A nanobody against a bacterial DUF433 domain-containing protein

The surface this nanobody covers on its target, a bacterial DUF433 domain-containing protein, is mostly helical, with a few loop residues alongside. It mixes leucines, alanines and tyrosines with polar and charged side chains.

Target sequence: MSYQDIITIEPDKRGGKPCIRRMRITVYDVLGWLASGMSYAEILEDFPELTEDDIRACLEFAADREHRLVATVGAA

Starting nanobody: EVQLVESGGGLVQPGRSLTLSCAASGFTVRDYLMGWYRQAPGKQRELVAAIFRDITLYADSVKGRFTISRDNAKNSIYLQMNSLRPEDTALYYCAAIDLIALEAYWGQGTQVTVSS

Predicted structure:
Amino acid sequence: MSYQDIITIEPDKRGGKPCIRRMRITVYDVLGWLASGMSYAEILEDFPELTEDDIRACLEFAADREHRLVATVGAA
Amino acid sequence: EVQLVESGGGLVQPGRSLTLSCAASGFTVRDYLMGWYRQAPGKQRELVAAIFRDITLYADSVKGRFTISRDNAKNSIYLQMNSLRPEDTALYYCAAIDLIALEAYWGQGTQVTVSS
Repeated sequence: MSYQDIITIEPDKRGGKPCIRRMRITVYDVLGWLASGMSYAEILEDFPELTEDDIRACLEFAADREHRLVATVGAA
Repeated sequence: EVQLVESGGGLVQPGRSLTLSCAASGFTVRDYLMGWYRQAPGKQRELVAAIFRDITLYADSVKGRFTISRDNAKNSIYLQMNSLRPEDTALYYCAAIDLIALEAYWGQGTQVTVSS
């Protein structure tokens, strides 16, 4: 399952930021928790509605997002 | 071998600016979750700012005053600290988190002291 099946963007939710499965948890929230030193296990304990696949999807989205921006610039 | 070398710390007056630098070797900074962290005496180390690809994150206490940036050609990250306050006094660390392996690598830190 790719991140495209997990990460959603809704204009009226969290200012249009990418969220997990239409939830209010954003990709930025997950990255911030990881940057603060939380493990996958700690995140899933605090947010039991999440799965490890959800966390990995956030990372894949962030990595792939930069590729799309680079490809657009290169077309010029 | 992963290495992180911080520089740019010092003693400055309130309201002034500093730029911290972190030079990385042994990995590509673009591929890691890179961050600046700080620890004041008697306090826990806290996240100040982080960057992953083109996503940046900031602690609420530094938003609008601090800016994290990355220079892929120099394999380095920076922290521009404006409008410094005494509360920003801390030992500042650069860290790199391998999001696949979930391993973190830390620099030795650079001291920032904001005092009259």

Every structure and outcome here is predicted, and nothing rests on binding measurements. Residues are numbered sequentially along each chain, not by an antibody scheme. Each step alters the incumbent, the best design so far, in its binding loops, CDR1 to CDR3.

The first step changes Arg30 to Lys and Leu33 to Ile in CDR1, and is predicted to destabilize the complex. Charge and hydrophobicity are largely conserved. Neither the starting design nor the variant has a reliable placement on the target, so contacts cannot explain the loss.

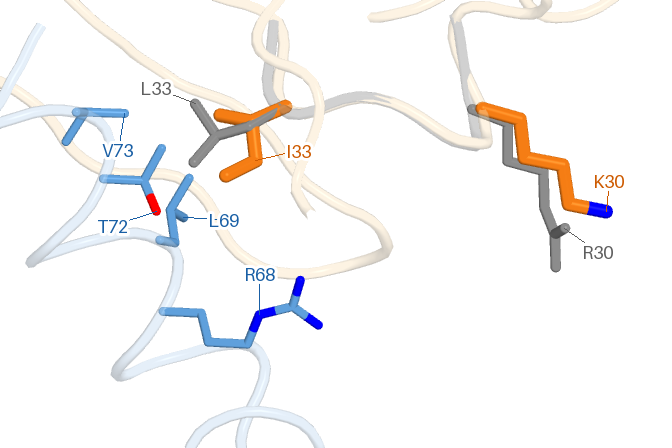
Arg30 to Lys and Leu33 to Ile near target Arg68, Leu69, Thr72 and Val73, with the old binder laid onto the new pose, old side chains gray, new ones orange and target residues blue. Here and below, any dashes link polar atoms that lie close in one sampled model; the text follows the consensus of the predictions, so the two can differ.

Changing Ile55 to Val in CDR2 is also predicted to destabilize the complex. Valine keeps the branching but is one carbon shorter, and where it would sit is uncertain.

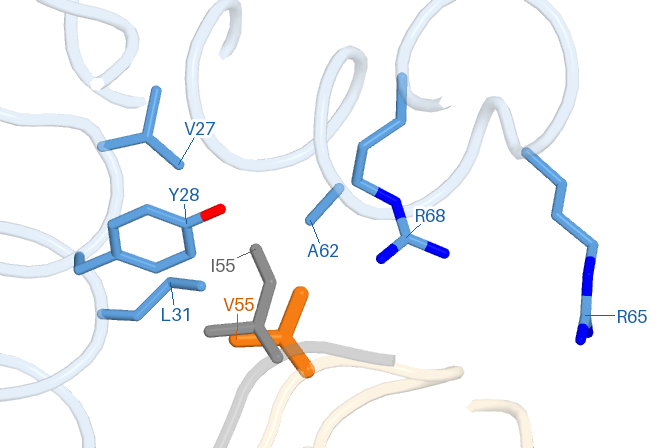
Ile55 to Val, with target Tyr28, Leu31, Ala62 and Arg65.

With Phe52 to Gly in CDR2, the prediction is a less stable complex. Glycine removes an aromatic ring and loosens the backbone, but no dependable pose shows whether either matters.

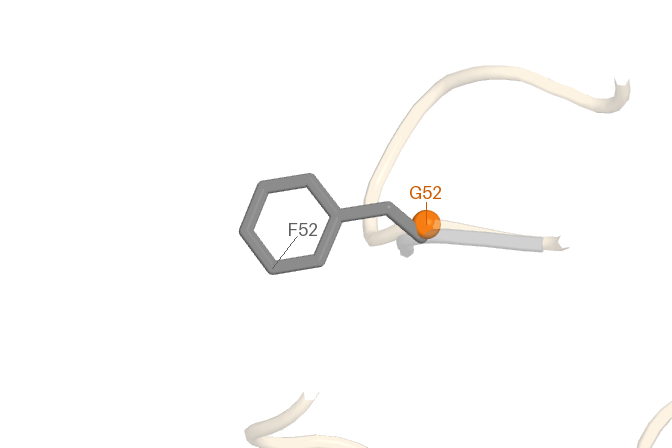
Phe52 to Gly, with the old binder laid onto the new pose and no target residue close enough to draw.

Substituting Arg30 to His leaves predicted stability about the same. A smaller, mostly neutral ring replaces a long positive side chain, and the binder's placement remains unsettled. Arginine stays.

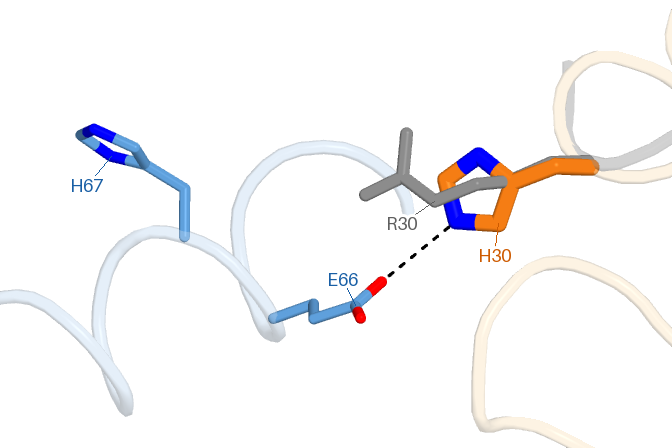
Arg30 to His, with target Glu66 and His67.

In CDR3, Leu99 to Lys is predicted to destabilize the complex. Lysine's charge would be costly to bury, though without a trustworthy pose that explanation is conjecture.

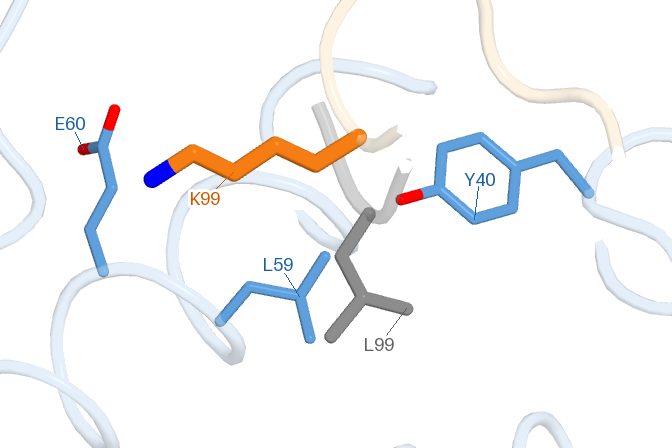
Leu99 to Lys near target Tyr40, Leu59 and Glu60, with the old binder superposed on the new pose.

Next comes Arg53 to Glu in CDR2, which destabilizes the modelled complex. The charge reverses, but neither side chain can be assigned a target partner.

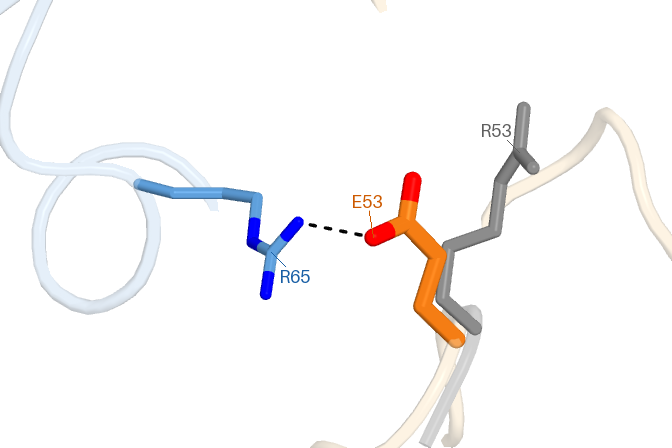
Arg53 to Glu near target Arg65, with the old binder laid onto the new pose.

Together, Arg53 to Lys and Leu99 to Tyr are predicted to destabilize the complex. One keeps a positive charge and the other adds a ring; their effects cannot be separated, and the pose is unresolved. The starting design remains the incumbent.

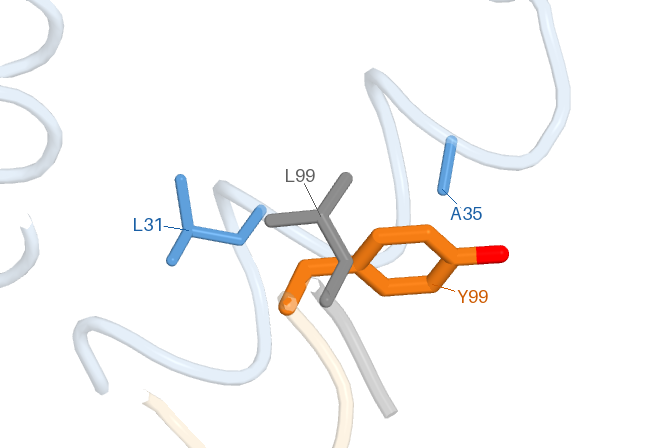
Leu99 to Tyr near target Leu31 and Ala35, with the old binder superposed on the new pose.

Changing Ile97 to Arg in CDR3 is predicted to stabilize the complex. A credible pose now appears, in which Arg97 rests against target Ala35 and hydrogen-bonds to its backbone. Carbonyls near the end of a helix often lack partners within it, and arginine's side chain can donate hydrogen bonds where isoleucine's cannot. This plausibly anchors the binder, and the variant becomes the incumbent.

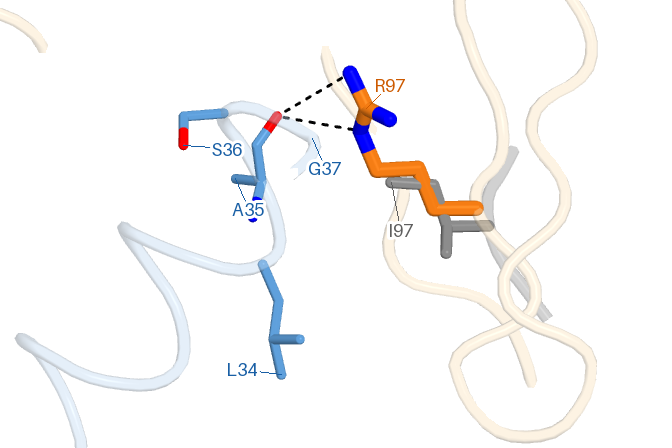
Ile97 to Arg, with target Leu34, Ala35, Ser36 and Gly37.

Pairing Phe52 to Ile with Ile55 to Leu is predicted to destabilize the complex greatly. In the incumbent, Phe52 lies against target Leu31, Leu59 and Ala62, and Ile55 against target Tyr28, Leu31 and Ala62. The variant loses its defined pose although both replacements are hydrophobic. This patch therefore seems to need particular shapes, though neither substitution can be blamed alone.

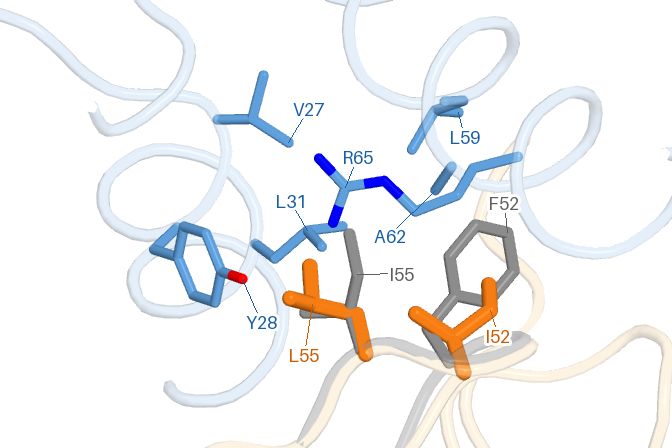
Phe52 to Ile and Ile55 to Leu near target Tyr28, Leu31, Leu59 and Ala62, with the variant laid onto the earlier pose.

Predicted stability falls with Tyr32 to Phe in CDR1 plus Arg97 to Ile. Tyr32 has no consistent target contact, whereas Arg97 holds target Ala35, and the variant cannot be placed reliably. Losing arginine is the likelier cause, since the starting design, with Ile97, also lacks a settled pose.

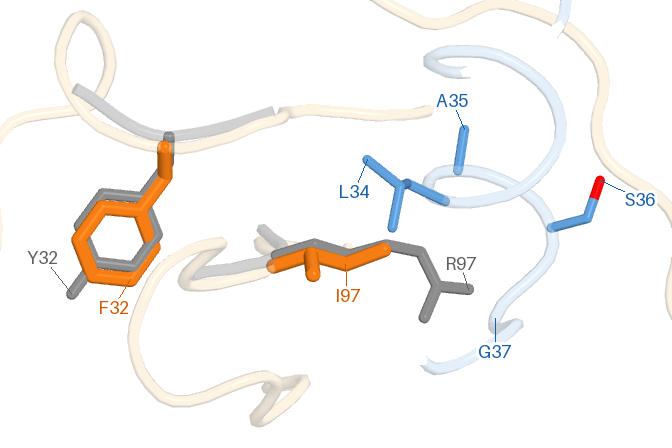
Tyr32 to Phe and Arg97 to Ile, with target Leu34 through Gly37.

On its own, Leu33 to Val is predicted to destabilize the complex severely. Leu33 sits against target Ala35, and with valine no clear pose survives. The shorter side chain may fail to reach so small a partner.

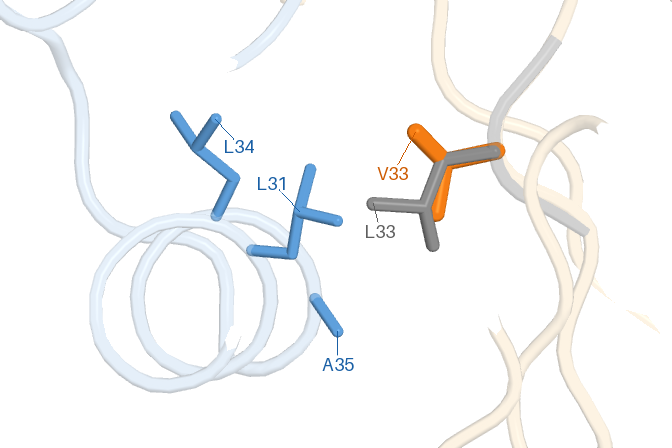
Leu33 to Val near target Leu31, Leu34 and Ala35, with the variant laid onto the earlier pose.

The step from Arg97 to Ala destabilizes the predicted complex. The hydrogen bond and packing at target Ala35 give way to a different pose, in which Ala97 meets target Glu66. Neither alanine nor isoleucine preserves the arrangement, which supports reading arginine as an anchor.

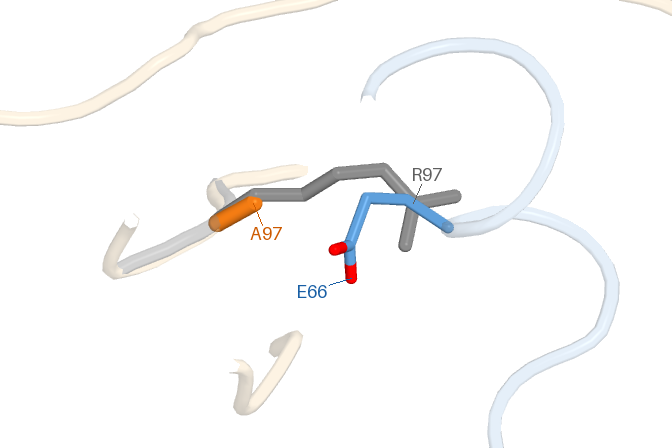
Arg97 to Ala near target Glu66, with the old binder laid onto the new pose.

Combining Arg30 to Tyr with Asp54 to Ile in CDR2 is predicted to destabilize the complex. Beforehand, Arg30 contacts target Glu66, while Asp54 only grazes target Arg65, Glu66 and Leu69; afterwards the placement is uncertain. Removing two charges beside a charged surface may be responsible. The incumbent still carries only Ile97 to Arg.

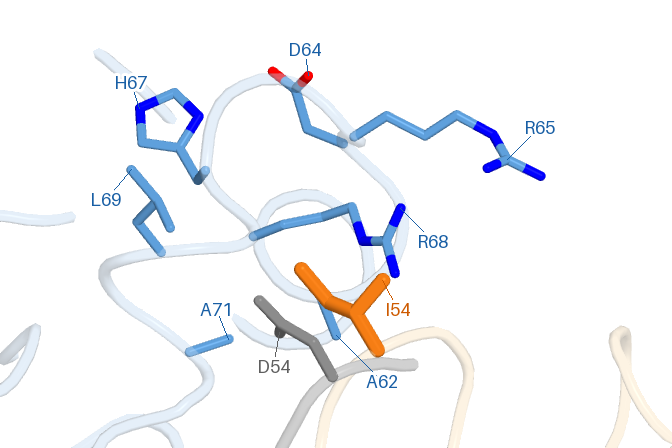
Asp54 to Ile, with target residues including Asp64, Arg65, Arg68 and Leu69.

The substitution Arg53 to Tyr is predicted to stabilize the complex. Both residues lie against target Ala62, Ala63 and Glu66, but tyrosine gives up a salt bridge to that glutamate. Exposed salt bridges often contribute little, and a flat ring may cover the two alanines better than a flexible chain does. Tyr53 is carried forward.

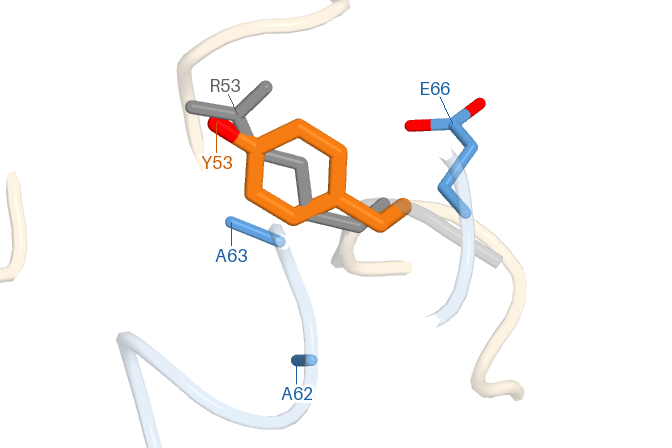
Arg53 to Tyr, with target Ala62, Ala63 and Glu66.

In CDR3, Leu102 to Met makes no appreciable difference to predicted stability. Either hydrophobic side chain leans on target Tyr40, apparently about equally well, and the incumbent keeps leucine.

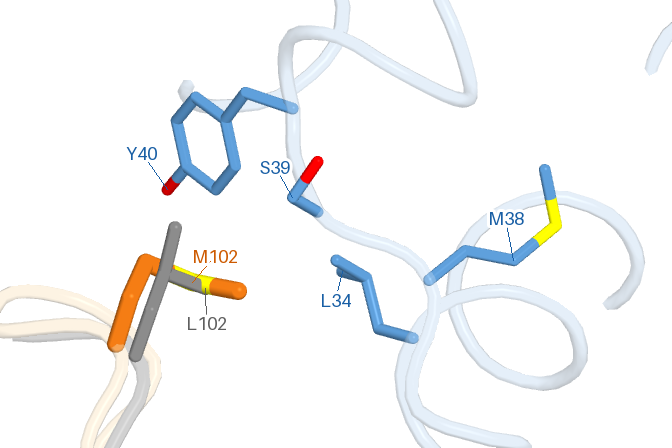
Leu102 to Met, with target Leu34, Met38, Ser39 and Tyr40.

When Asp31 to Gly in CDR1 accompanies Leu102 to Met, the pair is predicted to stabilize the complex. Position 102 still meets target Tyr40, and neither residue at 31 makes a lasting target contact, but binder Leu33 gains one with target Leu34. Since methionine alone is neutral, glycine appears to make the difference, by itself or with methionine, perhaps by letting CDR1 settle closer. Both substitutions enter the incumbent.

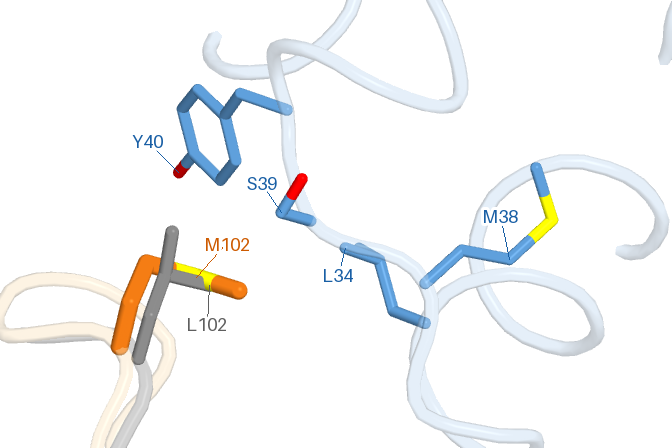
Leu102 to Met, shown beside target Leu34, Met38, Ser39 and Tyr40.

Changing Thr56 to Phe in CDR2 leaves the modelled complex about as stable as before. Both residues merely brush target Tyr28, so the ring finds little to cover. Elsewhere, contact with target Leu34 passes from binder Leu33 to Met102. Threonine is retained.

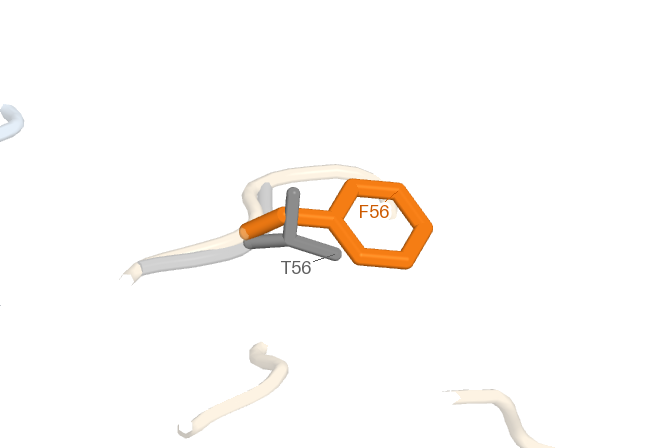
Thr56 to Phe, with no target residue close enough to draw.

Thr56 to Ile is likewise predicted to be neutral. It shows the same glancing contact with target Tyr28 and the same exchange of partners at target Leu34, suggesting a tolerant position at the rim. The incumbent stands.

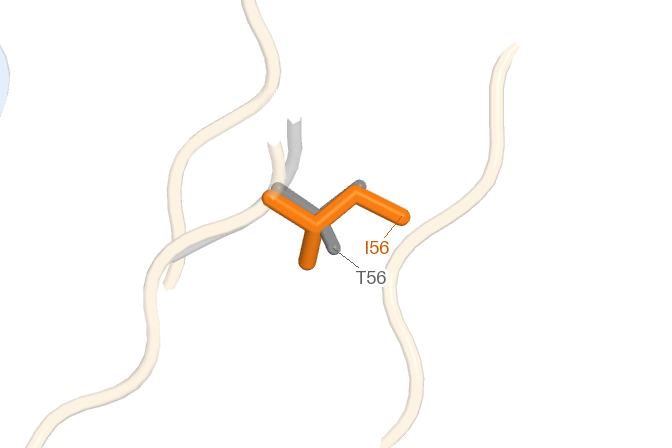
Thr56 to Ile, with no target residue near enough to show.

The best design overall carries Asp31 to Gly, Arg53 to Tyr, Ile97 to Arg and Leu102 to Met. It is predicted to form a far more stable complex than the starting design, although confidence in its interface is only moderate.

Final nanobody: EVQLVESGGGLVQPGRSLTLSCAASGFTVRGYLMGWYRQAPGKQRELVAAIFYDITLYADSVKGRFTISRDNAKNSIYLQMNSLRPEDTALYYCAARDLIAMEAYWGQGTQVTVSS

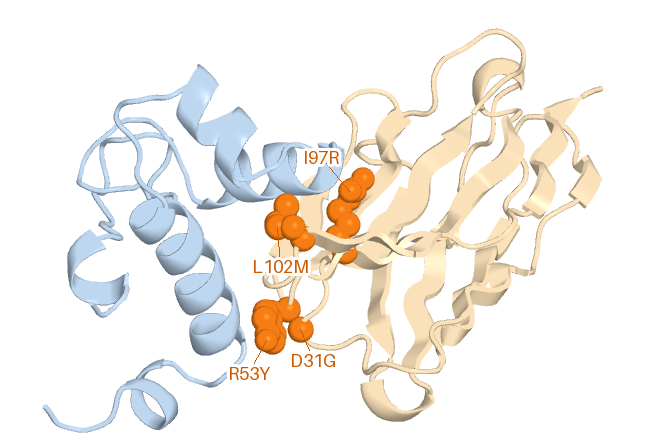
The whole final complex, with the target pale blue, the binder pale orange and side chains that differ from the start as orange spheres.

The predictions favor a binder that secures target Ala35. Arg97 supplies a long hydrogen-bond donor to its backbone, framework Tyr37 adds another hydrogen bond, and binder Leu33 and Leu47 provide nonpolar packing. Nearby, binder Leu99 meets target Leu34 and Leu59 and makes a backbone hydrogen bond to target Tyr40, against which either leucine or methionine serves at position 102.

They also favor well-fitted hydrophobic side chains in CDR2. Phe52, Ile55 and Leu57 cover the patch formed by target Tyr28, Leu31, Leu59 and Ala62, and Tyr53 extends that cover to target Ala63. At the charged edge, binder Arg30 and framework Arg70 form salt bridges with target Glu66, and binder Asp54 with target Arg65, though no step isolates their value in this pose. Glycine is favored at binder position 31, at least alongside Met102, while position 56 accepts varied side chains.

The changes to avoid, on these predictions, are replacing Arg97 with a nonpolar residue, shortening Leu33, reshaping Phe52 and Ile55 together, and stripping the charges from both Arg30 and Asp54. Even substitutions that look conservative can disrupt the modelled fit to this surface.